# A nanobody on the helical face of a Pseudomonas peptidase

The surface covered by this nanobody was a helical face of a Pseudomonas peptidase, where exposed leucines, valines and a tyrosine lay among charged and amide side chains. All structures here were computed rather than measured, so every effect on binding should be read as a prediction.

Target sequence, possibly a single domain: MALNKSTQELKRHLKGTATNLENTAEEILKLASQMNDVDVTAVLQMVNRLYSDADQLKAYADEVKAKRIVRAKPL

Starting nanobody: EVQLVESGGGVVQPGRSLRLSCAASGFTISDYSMHWVRQAPGKGLEWIGNINSEGSTNYNPSLKSLVTISRDDSTNTLYLQMNSLRAEDTAIYYCARARGSGSSGYGSGLLMGYWGKGTLVTVSS

This is the structural model for those sequences.
């Protein structure tokens, strides 16, 4: 059974946001590498939160695909 | 259980090359962003680079011309190739896995929540 249009858009937005978080994490690591007085351990911990959130959004997108998460009506 | 074991360290002369290995078990290495980080004596951590699940590499711009990260999915092993080694490259080298989301929850998701014990590289004449 196909997803309705509003639910397909939700899946797309979840995946797109996850990708943005991952790209941001990689940019933060590159920028922090150029800085002198940065606590790299703290940066790595912050970046891990971005990876964790991205993976959670991908898991939600999978639930949308499996119809465990739906929008009740098209927008 | 997730384990990471680095190897290949030792004493090398300046100007030489060295390849470090990181044997991973308990997970599939290609499913995660894998990182190399080092710590010189008396200094803080320095990020070297990563290879993400899509196989793309990113590097610390200061090290980019000297290092290459790769992986071998058939042996579940991460590699760090280092060229033109200098005394300042003396450090303990760690591999780490970026932690994905999950029930491990809020505030417990350390980047590289899984670290190896490290392998010592000493560059000395």
């Amino acid at each position: 059974m196909a997803l309705n249009k509003s639910t397909q858009e939700l899946k797309r937005h979840l995946k797109g946001t996850a990708t943005n978080l991952e790209n941001t994490a990689e940019e933060i690591l590159k920028l922090a590498s150029q800085m002198n007085d940065v606590d790299v351990t703290a940066v790595l911990q912050m970046v891990n939160r971005l990876y964790s959130d991205a993976d959670q959004l991908k898991a939600y997108a999978d639930e949308v695909k499996a119809k465990r998460i739906v929008r009740a009506k098209p927008l | 259980e997730v384990q990471l074991v680095e190897s290949g360290g030792g004493v090398v002369q300046p100007g030489r090359s060295l390849r470090l290995s990181c044997a991973a078990s308990g997970f599939t290495i290609s499913d995660y962003s894998m990182h190399w980080v080092r710590q010189a004596p008396g200094k803080g951590l320095e990020w070297i680079g990563n290879i993400n699940s899509e196989g793309s590499t990113n590097y610390n711009p200061s090290l980019k011309s000297l290092v290459t990260i790769s992986r071998d999915d058939s042996t579940n092993t991460l590699y760090l190739q280092m060229n033109s080694l200098r005394a300042e490259d003396t450090a303990i080298y760690y591999c780490a896995r970026a932690r994905g989301s999950g029930s491990s929850g809020y505030g417990s998701g350390l980047l590289m929540g899984y670290w190896g014990k490290g392998t010592l590289v000493t560059v000395s004449s």

Numbering runs sequentially along each chain, without an antibody scheme. Every swap was in the binder, and each variant was compared with its parent, the best design up to that point.

## Variant 1

Leu110Phe and Leu111Tyr put two rings into the third binding loop, CDR3. Leu110 had no lasting contact, while Leu111 rested on target Leu44 and Val47 and hydrogen-bonded to Asn48 through its backbone. Computed binding held about level, and the parent was kept. Phe110 grazed target Gln45, and Tyr111 retained the backbone bond but packed on target Thr41 and Gln45, apparently an even trade.

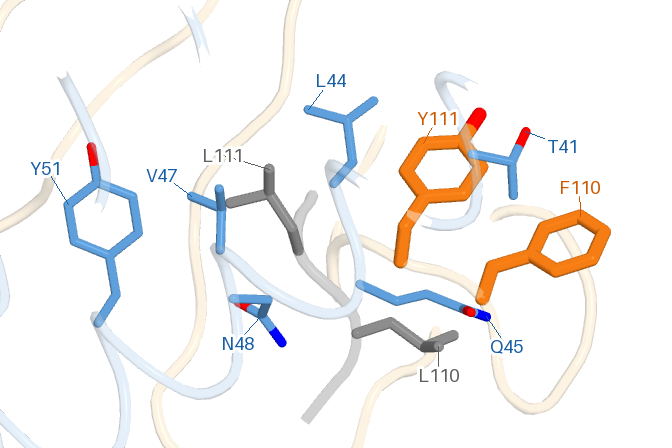
Leu110Phe and Leu111Tyr, with old side chains gray, new ones orange, and target residues including Leu44, Gln45 and Asn48 blue. Only one of the repeated predictions is pictured each time, with dashes for its possible hydrogen bonds; the discussion ignores those that don't recur across predictions.

## Variant 2

Ser33Met lengthened a CDR1 residue that lay against target Tyr51. Computed binding went down. No reliable binding arrangement emerged, perhaps because there was little room beside the ring.

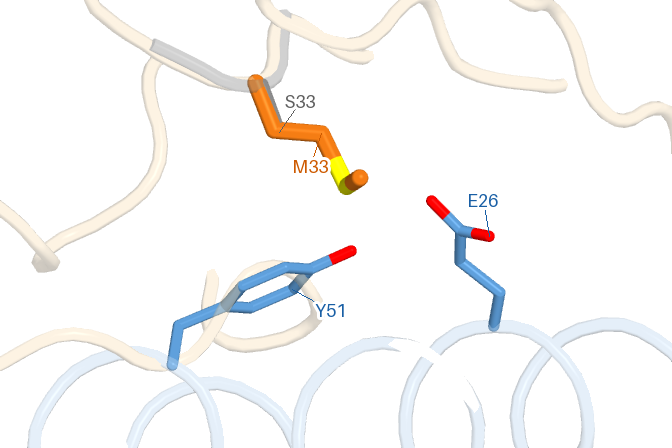
Ser33Met, overlaid on the parent's pose near target Glu26 and Tyr51.

## Variant 3

Leu110Arg introduced a positive charge where leucine had no steady partner. Computed binding fell. The nanobody could not be placed with confidence, leaving no contacts to explain why.

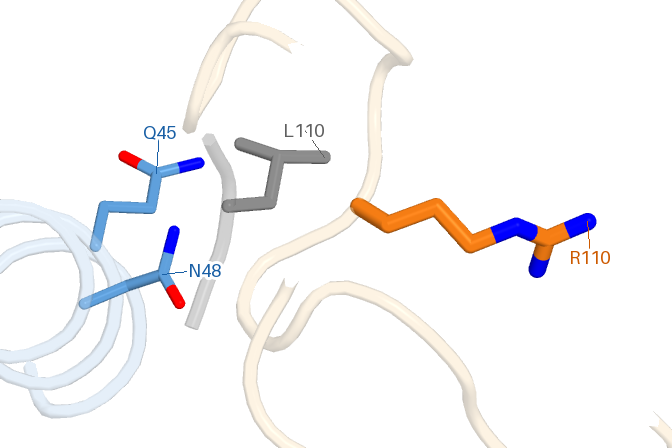
Leu110Arg, overlaid on the parent's pose near target Gln45 and Asn48.

## Variant 4

Leu110Phe alone replaced the same unengaged leucine. Computed binding went up, and this variant became the parent. The ring only brushed target Gln45, too little to explain the gain.

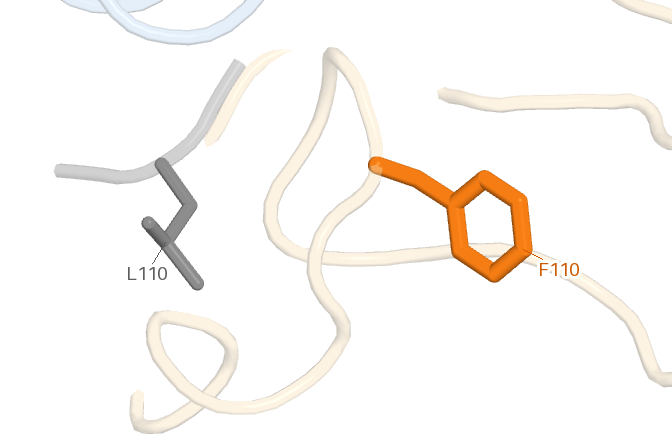
Leu110Phe, with the old binder overlaid on the new pose.

## Variant 5

Ala98Gly and Ser101Gly came with Gly107Tyr. Ala98 had packed against target Tyr51, Ser101 had grazed target Gln56, and Gly107 had no regular partner. Computed binding went down. The nanobody sat differently, with none of the three engaged, possibly because the added glycines loosened CDR3.

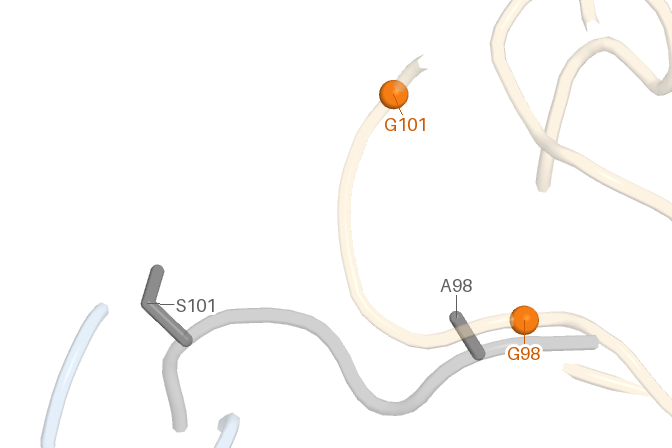
Ala98Gly and Ser101Gly, with the parent overlaid on the new pose.

## Variant 6

Ala98Leu and Met112Arg changed two residues that leaned on target Tyr51. Computed binding went up sharply, and both swaps were carried forward. Leu98 spanned target Leu44 and Tyr51, plausibly burying more nonpolar surface, while Arg112 made a backbone hydrogen bond to target Asn48. Binder Arg97 gained a salt bridge to target Asp55 and binder Gly100 a backbone bond to target Asn48, although binder Ser53 lost its bond to target Lys58. This variant could not apportion credit between the swaps.

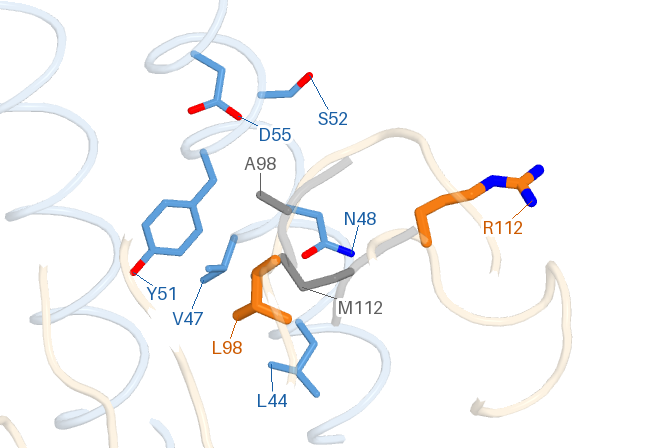
Ala98Leu and Met112Arg beside target Leu44, Asn48, Tyr51 and Asp55.

## Variant 7

Ser33Lys, Ser53Asp and Asn58Thr were combined. Ser33 had hydrogen-bonded to target Tyr51, Ser53 had skimmed target Glu22, and Asn58 had bonded to target Glu26 and Lys30. Computed binding dropped steeply, with no dependable pose. Lysine may have crowded the tyrosine, and threonine may have failed to replace an amide that both donates and accepts hydrogen bonds.

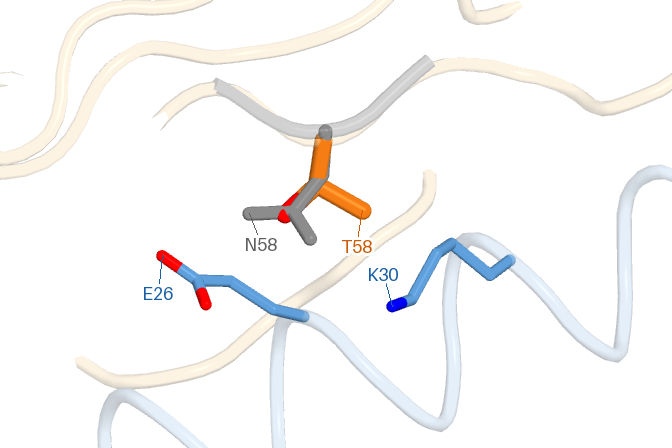
Asn58Thr, overlaid on the parent's pose near target Glu26 and Lys30.

## Variant 8

Leu98Val and Arg99Lys preserved each residue's chemical class. Leu98 had covered target Leu44 and Tyr51, while Arg99 had a backbone bond to target Asn48 and a salt bridge to Asp55. Computed binding went far down, and placement became uncertain. Valine may have been too short, though its effect was not isolated.

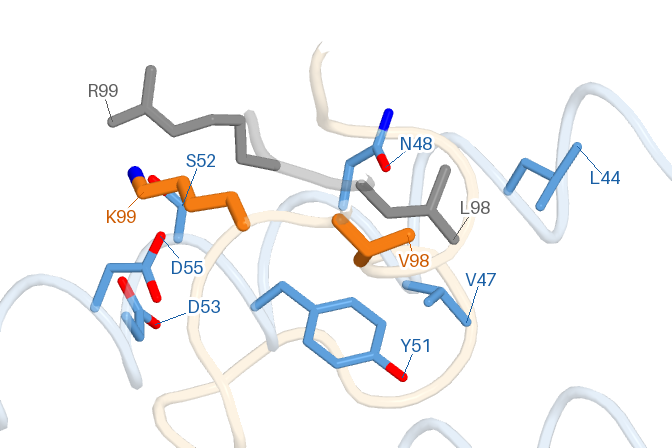
Leu98Val and Arg99Lys, overlaid on the parent's pose near target Leu44, Tyr51 and Asp55.

## Variant 9

Ser33Asn, Gly100Thr and Arg112Asn altered the serine bonded to target Tyr51 and two residues with backbone bonds to target Asn48. Computed binding fell a long way, and no convincing complex formed. Side chains influence backbone shape, so even these backbone bonds may have been disturbed.

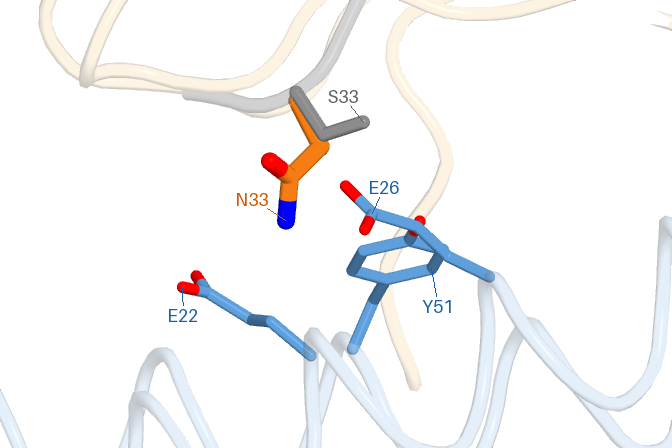
Ser33Asn, overlaid on the parent's pose near target Glu22, Glu26 and Tyr51.

## Variant 10

Asn52Pro and Ser53Arg changed CDR2, where Asn52 had hydrogen-bonded to target Glu26 and Ser53 had brushed target Glu22. Computed binding went down heavily, leaving the pose unresolved. Proline cannot donate a hydrogen bond and restricts the backbone, and either property may have contributed.

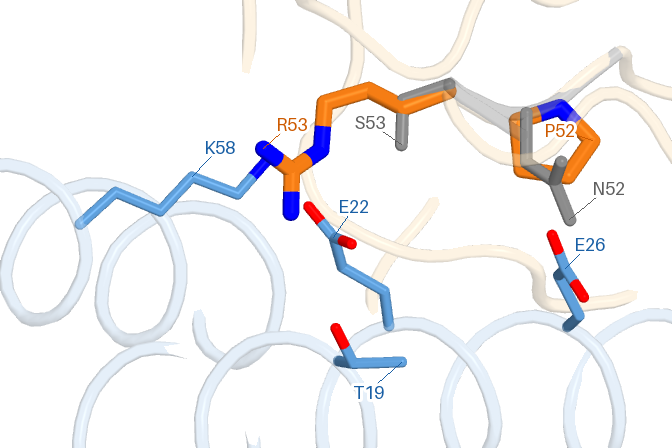
Asn52Pro and Ser53Arg, overlaid on the parent's pose near target Glu22, Glu26 and Lys58.

## Variant 11

Leu98Gly and Arg99Gly removed the side chains that reached target Leu44, Tyr51 and Asp55. Computed binding declined. The nanobody shifted, and neither glycine held a contact. Loss of the leucine's packing was a plausible cause.

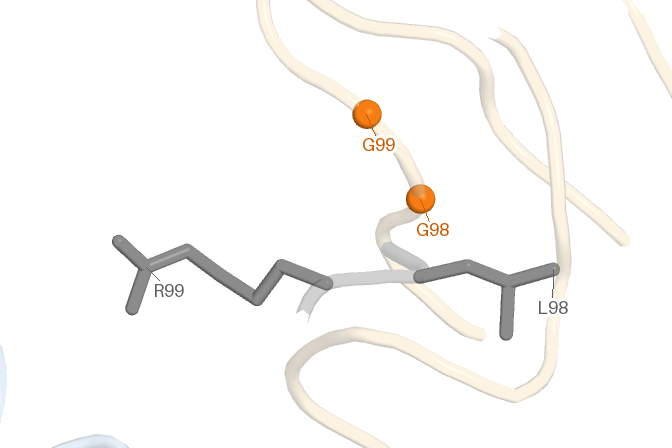
Leu98Gly and Arg99Gly, with the parent overlaid on the new pose.

## Variant 12

Gly100Tyr added a ring to a residue bonded backbone to backbone with target Asn48. Computed binding went down. Tyr100 kept that bond, packed on target Asn48 and Arg49, and added a backbone bond to target Ser52, but binder Asn50 lost its packing on target Glu26. The local gains may have compromised the fit elsewhere.

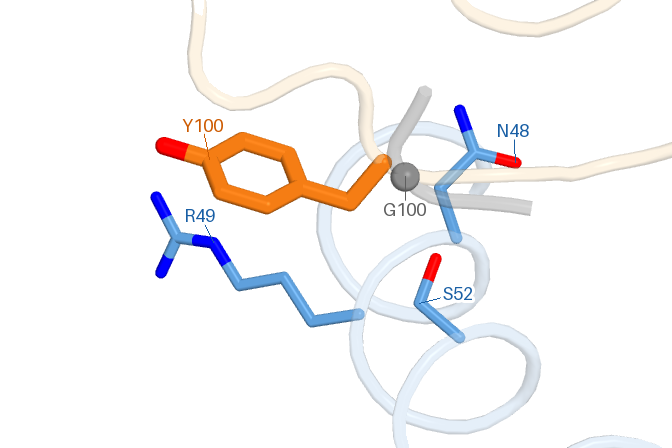
Gly100Tyr beside target Asn48, Arg49 and Ser52.

## Variant 13

Leu98Ser and Arg112Met replaced the leucine on target Leu44 and Tyr51 and the arginine with a backbone bond to target Asn48. Computed binding dropped sharply. In an altered pose, Ser98 had no stable partner and Met112 just reached target Leu29. A small polar residue probably could not supply leucine's nonpolar packing.

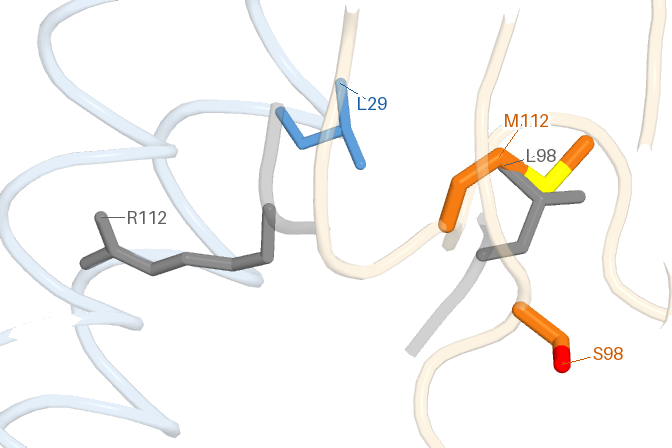
Leu98Ser and Arg112Met near target Leu29, with the parent overlaid on the new pose.

## Variant 14

Ser33Val removed the hydroxyl beside target Tyr51, and Tyr59Lys replaced a ring that grazed target Lys30. Computed binding went far down, without a trustworthy pose. A lost hydrogen bond or repulsion between the lysines could have been responsible.

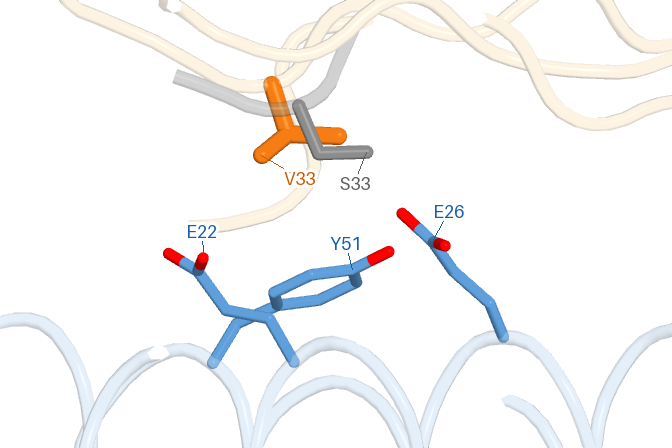
Ser33Val near target Glu22, Glu26 and Tyr51.

## Variant 15

Asn58Glu, Arg99Ser and Phe110Lys each changed a charge. Asn58 had bonded to target Glu26 and Lys30, Arg99 had engaged target Asn48 and Asp55, and Phe110 had skimmed target Gln45. Computed binding fell steeply, and no clear arrangement appeared. The new glutamate may have repelled target Glu26, while Lys110 recalled the positive charge of variant 3.

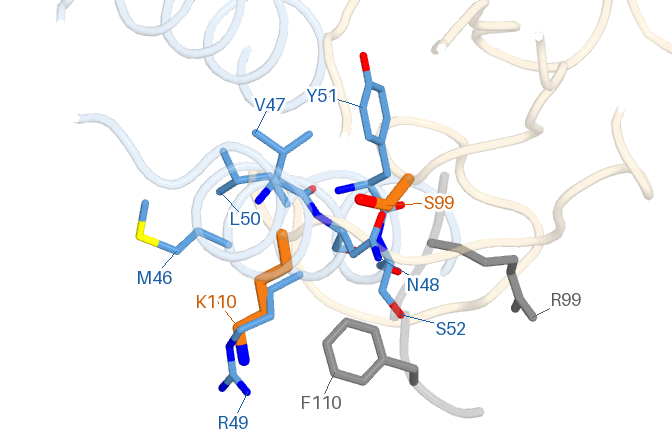
Arg99Ser and Phe110Lys, overlaid on the parent's pose near target Asn48, Arg49 and Tyr51.

## Variant 16

Tyr59Lys, at the fringe of target Lys30, was paired with Leu98Ile, over target Leu44 and Tyr51. Computed binding went down greatly, and the pose was uncertain. Isoleucine branches nearer the backbone and may have fitted poorly, but Tyr59Lys, shared with variant 14, was equally suspect.

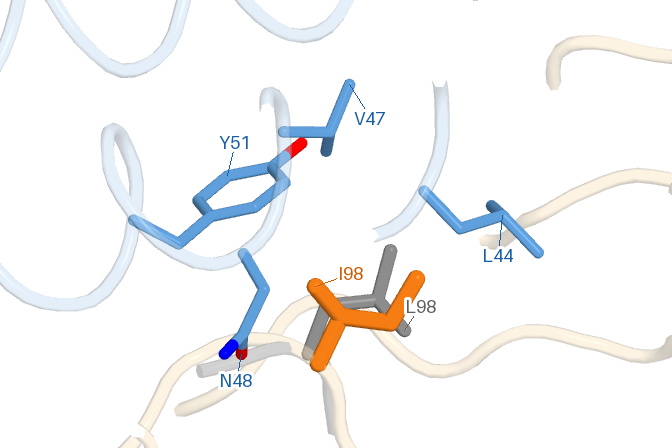
Leu98Ile beside target Leu44, Val47, Asn48 and Tyr51.

## Variant 17

Glu54Gly, Arg99Gly and Leu111Asp came together. Glu54 had brushed target Thr19, Arg99 had engaged target Asn48 and Asp55, and Leu111 had rested on target Leu44 and Gln45. Computed binding went up, and all three entered the parent.

Gly99 kept the backbone bond to target Asn48, and Asp111 packed on target Gln45. Binder Asn50, Ser53 and Asn60 gained hydrogen bonds to target Tyr51, Lys58 and Gln34, respectively. Losses included both salt bridges to target Asp55 and the bond from binder His35 to target Tyr51. The gain may have reflected a resettling of the interface, with no single swap demonstrably responsible.

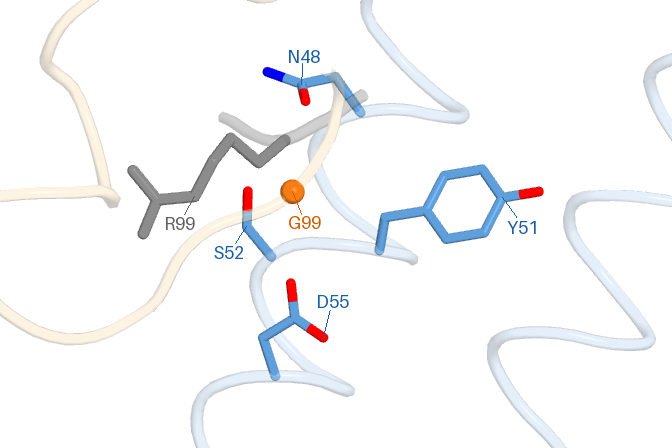
Arg99Gly beside target Asn48, Tyr51, Ser52 and Asp55.

## Variant 18

Arg112Met restored the original residue where arginine now lay on target Leu44. Computed binding was essentially unchanged, so the parent stayed. Met112 packed on target Thr41, Leu44 and Gln45, while hydrogen bonds elsewhere were both gained and lost. This tolerance suggested that Leu98 had mattered more in variant 6, although the surrounding sequence had since changed.

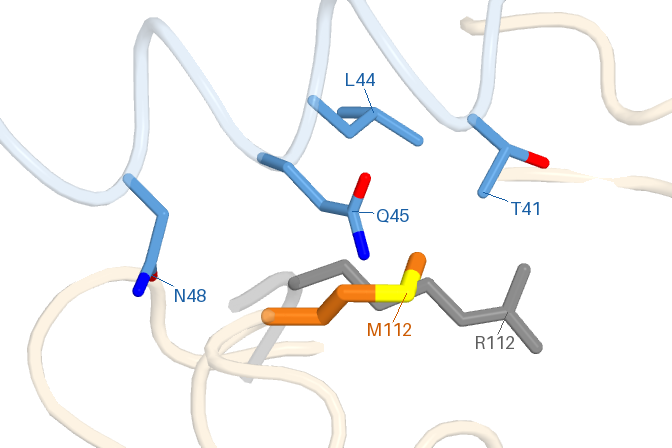
Arg112Met beside target Thr41, Leu44, Gln45 and Asn48.

## What the predictions favored

Variant 17 was the best design, with a confidently modelled interface and computed binding far above the start. It carried Glu54Gly, Ala98Leu, Arg99Gly, Leu110Phe, Leu111Asp and Met112Arg.

Final nanobody: EVQLVESGGGVVQPGRSLRLSCAASGFTISDYSMHWVRQAPGKGLEWIGNINSGGSTNYNPSLKSLVTISRDDSTNTLYLQMNSLRAEDTAIYYCARLGGSGSSGYGSGFDRGYWGKGTLVTVSS

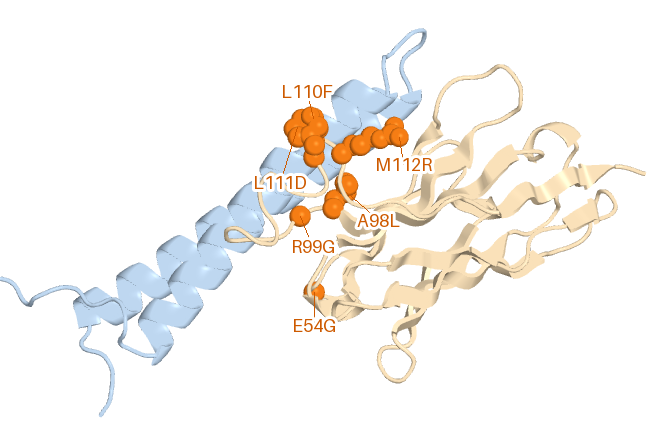
The final complex, with the target pale blue, the binder pale orange and side chains that differ from the start as orange spheres.

The predictions favored flanking target Tyr51 with leucine at binder position 98 and a small hydrogen-bonding serine at 33. Binder asparagines 50, 52 and 58 supplied neutral partners for target Glu26. Framework Leu45, Trp47 and Trp115, never varied, covered target Val40, Leu29 and Leu44, respectively. In CDR3, the models favored glycine at 100, phenylalanine at 110 and a backbone bond to target Asn48. Positions 99, 111 and 112 accepted quite different side chains in some combinations, and salt bridges to target Asp55 were dispensable.

On the evidence of single swaps, the predictions argued against bulk at binder positions 33 and 100 and arginine at 110. Less directly, combined swaps argued against smaller or β-branched replacements for Leu98, lysine at 59, and giving up the amides at 52 and 58.